Q: The target is a MoaD family protein: MIVKVKAFANLRKVFGGEMKVNLKEGAVLKDLLSPVFLPPKAAEAIIDNRSGNIKPSILILKNGRNIRFLGGLLAELEDGDEVSIFPPIGGG

The starting antibody Fv is: VH: QVQLVQSGAEVKKPGASVKVSCKASGYSFAFYFLHWVRQAPGQGLEWMGYIFPPLRIIKYNEKFKGKATMTSDTSASTAYMELSSLRSDDTAVYYCARDAHKDGAMDYWGQGTTVTVSS VL: DIVMTQSPSTLSASVGDRVTITCKASQSINTQEAWYQQKPGKAPKLLISDATNLQSGVPSRFSGSGSGTEFTLTISSLQPDDFATYFCQQPSDHGTTFGQGTKLEIK

Computed backbone of the complex, before any changes:
């Protein structure tokens, strides 16, 4: 299945802009965010290496819905899904 | 320092319109959901809706569809809410509030804008 | 819509008392629940997020507990600054709702 990943602001530098990722059927968000599919710097920007969780200040939306309502890292992915990632950065 | 600064109090007659502003500073305005919440005199808090400009997401509480119109100007870090066809029961304090990324709680609030509708 | 029902509506207590406010959701919301404090003429202030997470700058005498449909805000030793109205909230992306409020008054 093909999932589109969009990164915003400073995250664009580590994602190279928009990405399309080919995942196995039944994949979850955790699989998408792994070093297997993302550049190490992209994964490092989003994931707290100590806990393995998404950094608290990062916003991740699946098709416009916050993944915290969809199972977090275990949120199920489907073909054609769009995952948008927003950084904490940008005072004023 | 995160701040949400709202426009000043308004006194309106029934049938008029009002536009409340909420100017954000100290954070990336576009990257957070922003809520509008009202509080009638002596009453509880009532959620009106939210806006998220980067994906052009606007969601209204069904009660306020047709009454409220939420817009934003990202270049000015400002959200707006317009209330139309005002009635006396629209008298309330109107708050804007920032949605926290992690848990969706409203971690920063504007000071509130009092709208009074009287004949 | 998910209905959040607070109890009691009004609570009278003295400085030093341990107070408990309860919030019940009409359906399971897991731990997706928050508590706010509001003083007259002021905006609400976030105290607790995700049922148990104390916000920065909130005194440790405040605590939250619960999951599913029943949630509790506890103040372990009431201080003069704590007399206010308290609201619970479920922050759903389908539409957030607040409890009706609990007014905490000096006895």
């Amino acid at each position: 299945m093909i999932v589109k990943v969009k990164a915003f602001a400073n995250l664009r530098k580590v994602f190279g802009g928009e990405m399309k990722v080919n995942l196995k059927e039944g994949a979850v968000l955790k699989d998408l965010l792994s070093p297997v599919f993302l550049p190490p710097k992209a994964a490092e920007a989003i994931i707290d290496n100590r806990s393995g969780n998404i950094k608290p200040s990062i916003l991740i939306l699946k098709n416009g819905r916050n993944i915290r309502f969809l199972g977090g890292l275990l949120a199920e992915l489907e073909d054609g899904d769009e995952v948008s990632i927003f950084p904490p950065i940008g005072g004023g | 320092q995160v701040q949400l600064v709202q426009s000043g109090a308004e006194v309106k007659k029934p049938g008029a319109s009002v536009k409340v502003s909420c100017k954000a500073s100290g954070y990336s305005f576009a990257f957070y959901f922003l809520h509008w919440v009202r509080q009638a005199p002596g009453q509880g808090l009532e959620w009106m809706g939210y806006i998220f400009p980067p994906l052009r997401i606007i969601k209204y509480n069904e009660k306020f569809k047709g009454k409220a119109t939420m817009t934003s100007d990202t270049s000015a870090s400002t959200a707006y809410m317009e209330l139309s066809s005002l009635r006396s029961d629209d008298t309330a304090v109107y708050y804007c509030a920032r949605d926290a990324h992690k848990d969706g709680a409203m971690d920063y609030w504007g000071q509130g804008t009092t709208v009074t509708v009287s004949s | 819509d998910i209905v959040m029902t607070q109890s009691p509506s009004t609570l009278s207590a003295s400085v030093g008392d341990r107070v408990t406010i309860t919030c019940k959701a009409s359906q399971s919301i897991n731990t997706q629940e928050a508590w706010y404090q509001q003083k007259p003429g002021k905006a609400p202030k976030l105290l607790i997020s995700d049922a148990t997470n104390l916000q920065s700058g909130v005194p440790s005498r405040f605590s939250g507990s619960g999951s599913g449909t029943e949630f509790t805000l506890t103040i372990s030793s009431l201080q003069p600054d704590d007399f206010a109205t308290y609201f619970c909230q479920q922050p759903s992306d389908h539409g957030t709702t607040f409890g009706q409020g609990t007014k905490l008054e000096i006895k």

A: Every structure and effect on binding here is computed, not measured.

Q: Numbering each chain sequentially, how do heavy-chain lysine 102 to proline and light-chain proline 91 to tyrosine together affect recognition?

A: Predicted recognition suffers badly. Lys102 rests against target Pro56, while Pro91 grazes target Arg68 and Phe69. The variant cannot be placed reliably, and neither change can be blamed alone.

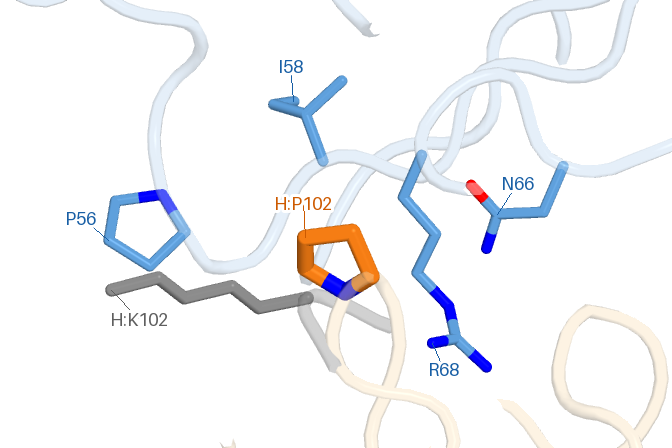
Heavy-chain lysine 102 to proline on the earlier pose, with the old side chain gray, the new orange, and target Pro56, Ile58, Asn66 and Arg68 blue. In every panel, a dashed line is a polar contact in that particular model; the text counts only contacts that most of the models share.

Q: What is expected from heavy-chain phenylalanine 52 to leucine with light-chain histidine 94 to tryptophan?

A: Binding is likely much impaired relative to the start. Phe52 lies against target Leu59, Leu61 and Phe86, and His94 hydrogen-bonds to target Arg65. Leucine may cover that hydrophobic patch less well, but the changes come together and the new pose is uncertain.

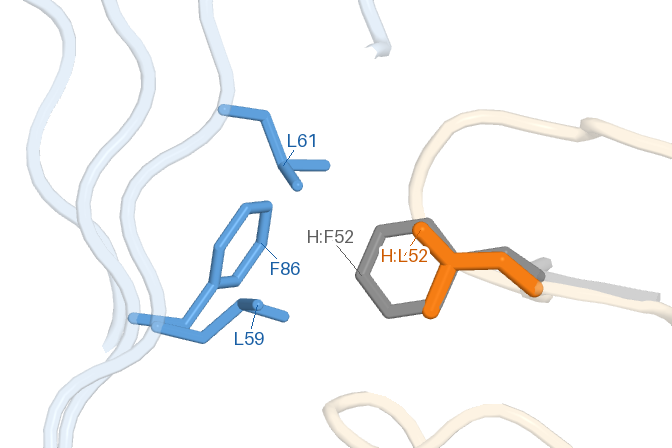
Heavy-chain phenylalanine 52 to leucine on the earlier pose, with target Leu59, Leu61 and Phe86.

Q: How would you describe the impact of light-chain serine 92 to methionine?

A: Strongly negative, the prediction says. Ser92 just brushes target Phe69. A longer side chain may not fit there, though no dependable pose emerges to show it.

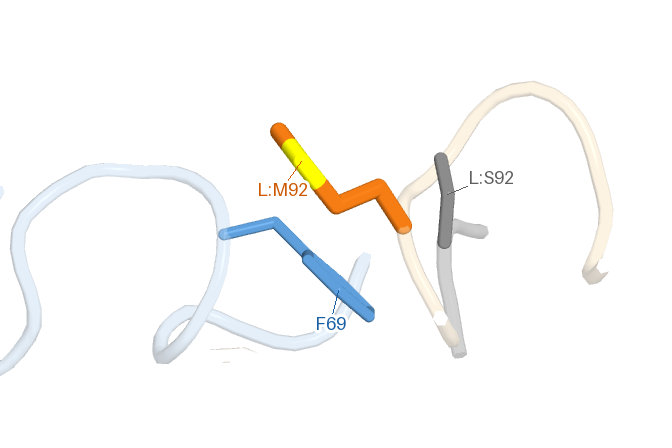
Light-chain serine 92 to methionine on the earlier pose, beside target Phe69.

Q: Will heavy-chain isoleucine 57 to lysine let the binder engage more strongly?

A: No, far less strongly in the model. Ile57 sits against target Gly64, and the variant has no trustworthy placement. A charge may be poorly tolerated in that close contact.

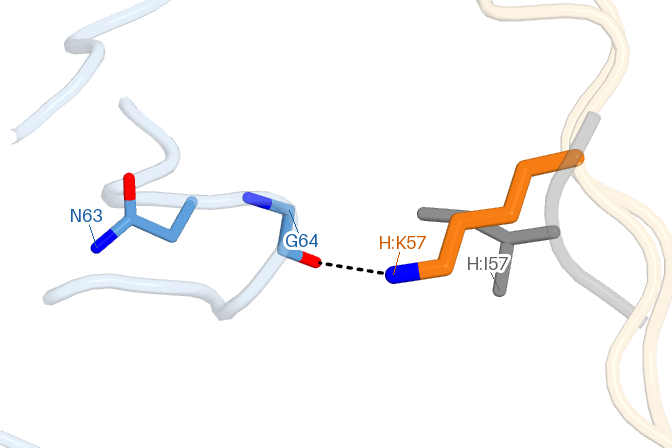
Heavy-chain isoleucine 57 to lysine, near target Asn63 and Gly64.

Q: What does light-chain histidine 94 to glutamate do for recognition?

A: Predicted recognition improves greatly, making this the current lead. His94 hydrogen-bonds to target Arg65, whereas Glu94 lies against it and forms a salt bridge. An acid complements arginine, though the gain could also come from removing histidine.

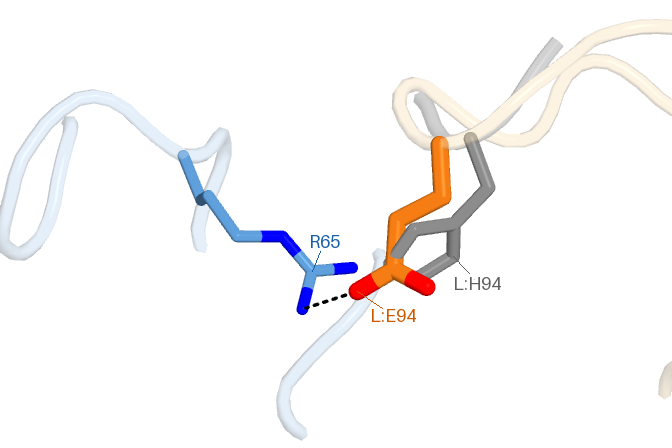
Light-chain histidine 94 to glutamate, beside target Arg65.

Q: How should light-chain glutamine 32 to phenylalanine compare with the current lead?

A: Expected binding is comparable, so Gln32 stays. The ring keeps contact with target Phe69 and trades a hydrogen bond to target Arg68's backbone for packing. Light-chain Pro91 and Asp93 also gain packing against target Phe69 and Arg65, respectively. Gains and loss may cancel.

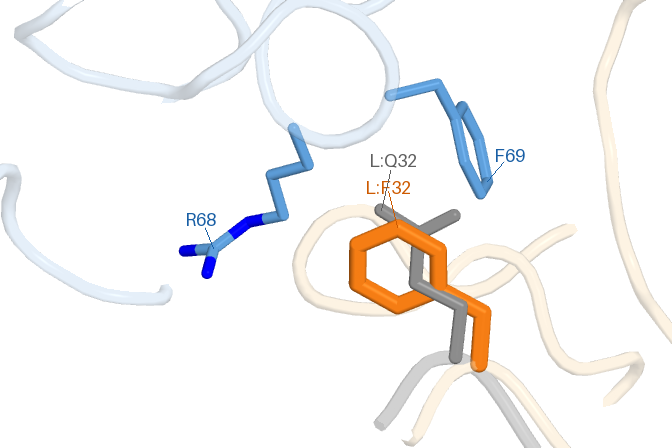
Light-chain glutamine 32 to phenylalanine, with target Arg68 and Phe69.

Q: What is the impact of heavy-chain serine 28 to threonine?

A: Positive, by prediction, and it is carried forward. Both residues touch target Ile89 and hydrogen-bond to target Gly90's backbone, so the contacts do not explain the gain.

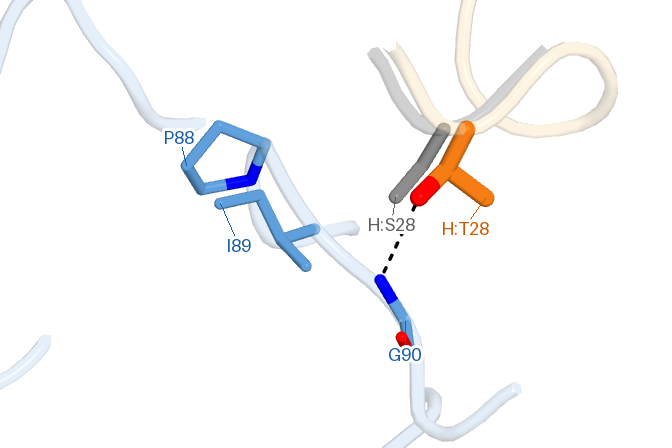
Heavy-chain serine 28 to threonine, with target Pro88, Ile89 and Gly90.

Q: Will heavy-chain aspartate 103 to arginine strengthen engagement?

A: No, computed engagement is far weaker. Asp103 lies at the edge of target Arg68, so arginine may bring like charges together. The variant's pose is too uncertain to confirm that.

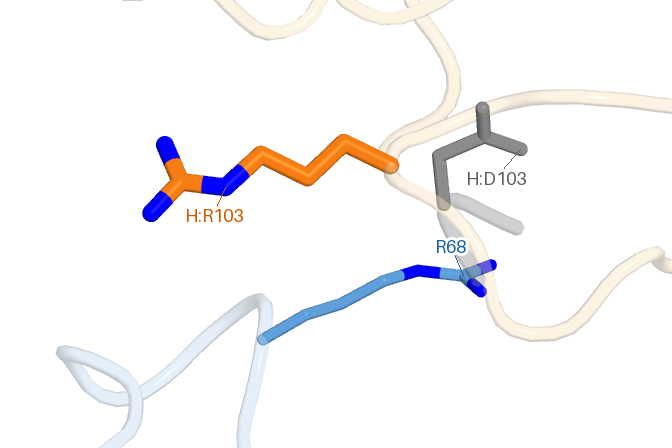
Heavy-chain aspartate 103 to arginine, near target Arg68.

Q: How does recognition respond to light-chain asparagine 30 to glycine plus light-chain glutamate 94 to aspartate?

A: It suffers in the model, and neither is kept. Position 30 has no lasting target contact either way, while Asp94 loses the packing and salt bridge with target Arg65. The shorter acid may sit poorly, or glycine may loosen its loop; this round cannot separate them.

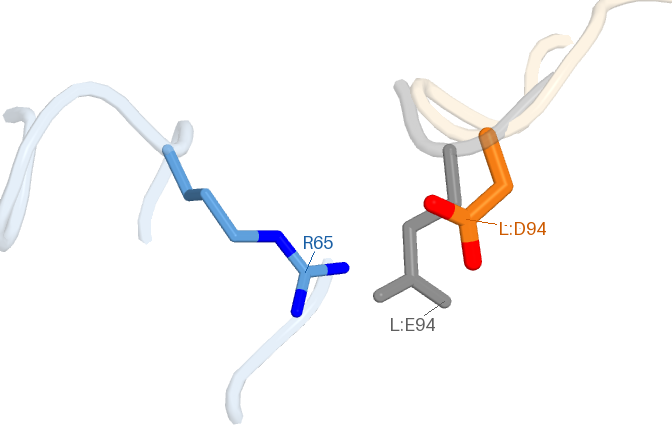
Light-chain glutamate 94 to aspartate, with target Arg65.

Q: What is expected from heavy-chain aspartate 99 to glutamate with light-chain glutamine 32 to phenylalanine?

A: Predicted binding improves, and both join the current lead. Glu99 just reaches target Asn66, where Asp99 has no stable contact. Phe32 lies against target Arg68 and Phe69, and heavy-chain Tyr32 gains a hydrogen bond to target Pro88's backbone. Phe32 alone is neutral in an earlier round, which suggests that Glu99 or the combination matters.

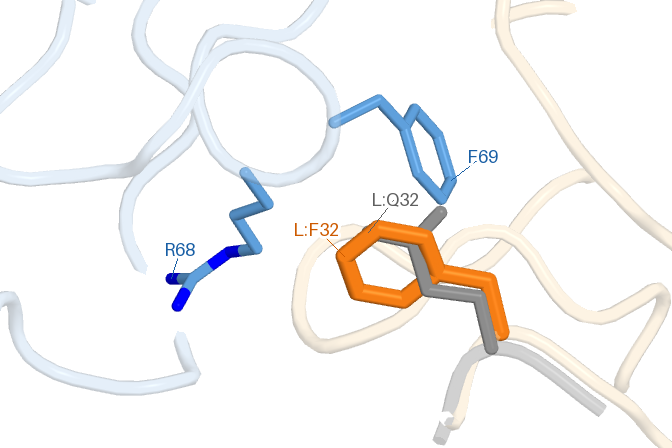
Light-chain glutamine 32 to phenylalanine, beside target Arg68 and Phe69.

Q: How would you rate the impact of light-chain glutamate 94 to tryptophan?

A: Negligible, as computed, so Glu94 stays. Tryptophan covers target Gly64 and Arg65, while light-chain Ser92 gains contacts with target Arg65 and Phe69. These may offset the losses: the salt bridges from light-chain Asp93 and Glu94 to Arg65, and heavy-chain Tyr32's hold on target Pro88.

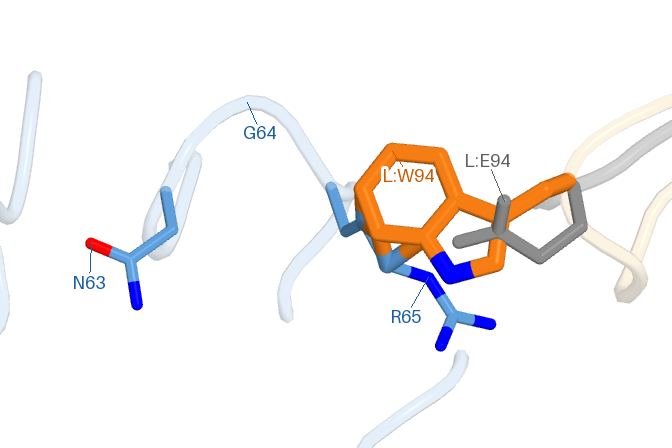
Light-chain glutamate 94 to tryptophan, with target Asn63, Gly64 and Arg65.

Q: Will heavy-chain histidine 101 to aspartate make the binder engage more strongly?

A: No, far less strongly, by prediction. His101 hydrogen-bonds to the backbone of target Ser57 and nestles against Ser57, Ile58 and Leu59. The variant finds no reliable pose; a small charged group probably suits this partly hydrophobic site poorly.

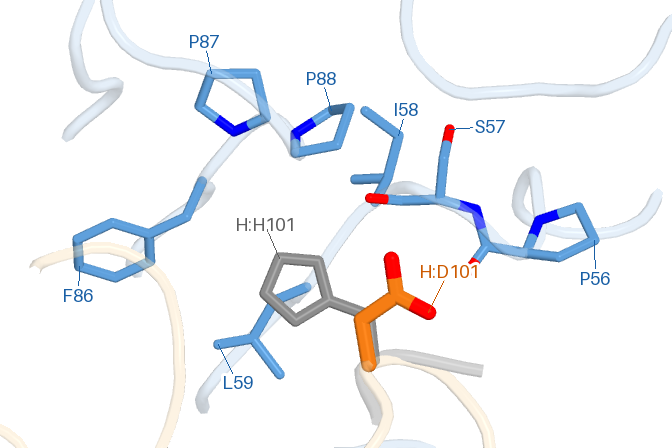
Heavy-chain histidine 101 to aspartate on the earlier pose, with target Ser57, Ile58 and Leu59.

Q: Can you help me understand the effect of heavy-chain proline 54 to alanine?

A: Modelled recognition improves, and the current lead takes Ala54. Both residues touch target Phe86, so the contacts offer no explanation. Alanine might let the loop settle more comfortably.

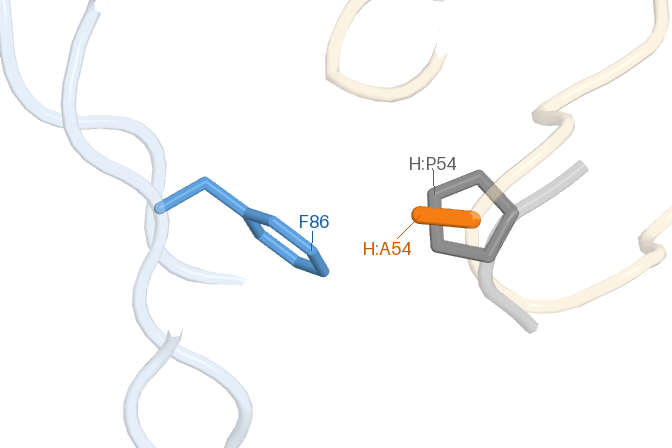
Heavy-chain proline 54 to alanine, beside target Phe86.

Q: What outcome is expected for heavy-chain histidine 101 to valine?

A: Predicted binding is impaired relative to the current lead. Valine keeps target Leu59 but loses the packing and hydrogen bond at target Ser57. Heavy-chain Phe31 and Lys102 also lose packing against target Ile89 and Pro56, respectively. Histidine seems to suit this site by offering both a ring and a polar group.

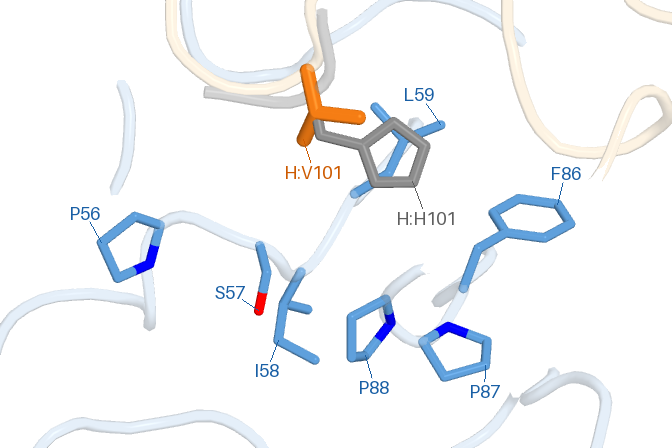
Heavy-chain histidine 101 to valine, with target Pro56, Ser57 and Leu59.

Q: What impact does heavy-chain phenylalanine 33 to arginine have?

A: Negative, in the prediction. Packing against target Leu61 gives way to a hydrogen bond with target Gly64's backbone, and heavy-chain Ile57 loses its contact with that glycine. The polar bond apparently does not repay the lost packing.

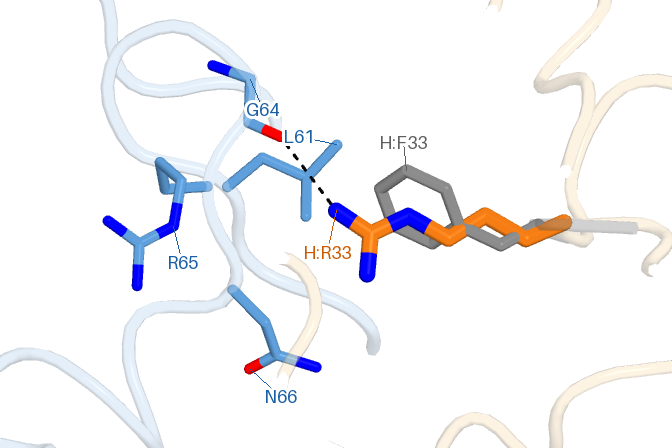
Heavy-chain phenylalanine 33 to arginine, with target Leu61 and Gly64.

Q: Will light-chain glutamate 94 to serine strengthen engagement?

A: No, modelled engagement is about as strong, and Glu94 stays. Serine lets go of target Arg65. Target Arg68 loses packing from light-chain Phe32 and a salt bridge from light-chain Asp50, but gains a hydrogen bond from heavy-chain His101's backbone. The salt bridge at position 94 thus appears dispensable.

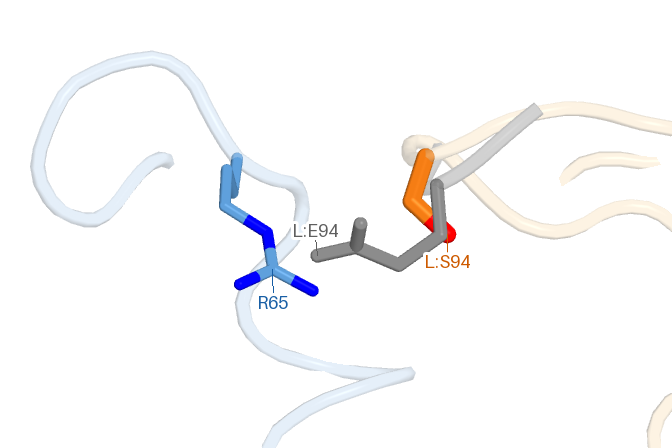
Light-chain glutamate 94 to serine, near target Arg65.

Q: How does heavy-chain glycine 104 to phenylalanine affect recognition?

A: Predicted recognition suffers greatly. Gly104 only skims target Phe69, whereas the ring presses against target Asn66, Arg68 and Phe69, and light-chain Pro91 loses its Phe69 contact. The bulk may crowd the interface, or the loop may need glycine's flexibility.

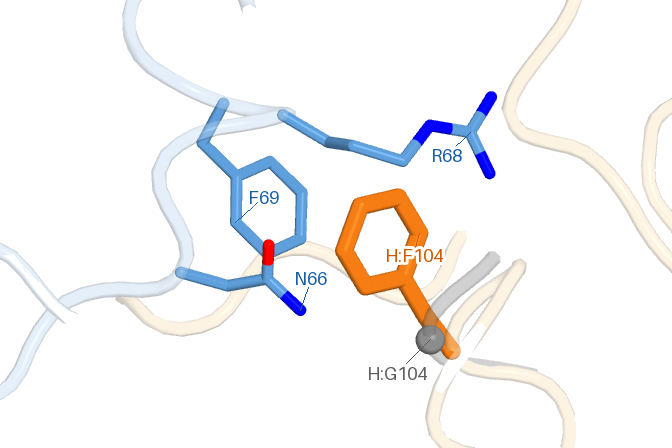
Heavy-chain glycine 104 to phenylalanine, with target Asn66, Arg68 and Phe69.

Q: Which design ranks best overall?

A: The one with heavy-chain Thr28, Ala54 and Glu99 and light-chain Phe32 and Glu94. Its interface is modelled with confidence, and its predicted binding is far better than the start's.

Its sequence is: VH: QVQLVQSGAEVKKPGASVKVSCKASGYTFAFYFLHWVRQAPGQGLEWMGYIFPALRIIKYNEKFKGKATMTSDTSASTAYMELSSLRSDDTAVYYCAREAHKDGAMDYWGQGTTVTVSS VL: DIVMTQSPSTLSASVGDRVTITCKASQSINTFEAWYQQKPGKAPKLLISDATNLQSGVPSRFSGSGSGTEFTLTISSLQPDDFATYFCQQPSDEGTTFGQGTKLEIK

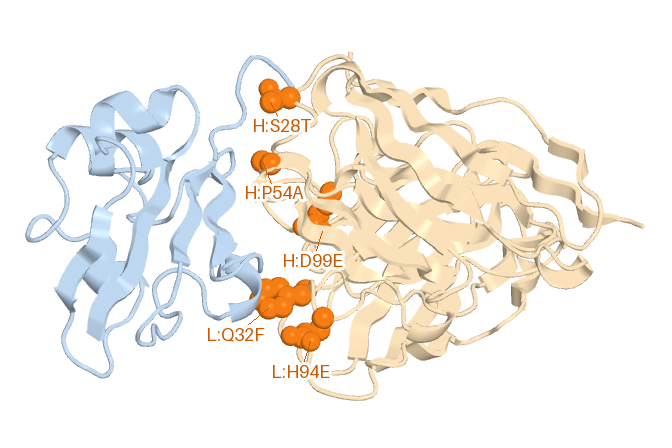
The whole final complex, with the target pale blue, the binder pale orange and side chains that differ from the start as orange spheres.

Q: What does this target want from a binder?

A: The predictions favor hydrophobic cover for target Leu59, Leu61 and Phe86, supplied by heavy-chain Phe31, Phe33, Phe52, Ala54 and Leu55. They also favor heavy-chain Ile57 against target Gly64, and heavy-chain His101 both packing and hydrogen-bonding at target Ser57. Threonine is preferred to serine at heavy-chain 28, although it is not among the final contacts.

Light-chain Phe32, Pro91 and Ser92 surround target Phe69, with Phe32 favored in company with heavy-chain Glu99. Light-chain Asp50 and Glu94 pair with target Arg68 and Arg65, though serine or tryptophan at 94 does about as well.

The predictions argue against positive charges at heavy-chain 33, 57 and 103, aspartate or valine at heavy-chain 101, and bulk at heavy-chain 104 or light-chain 92.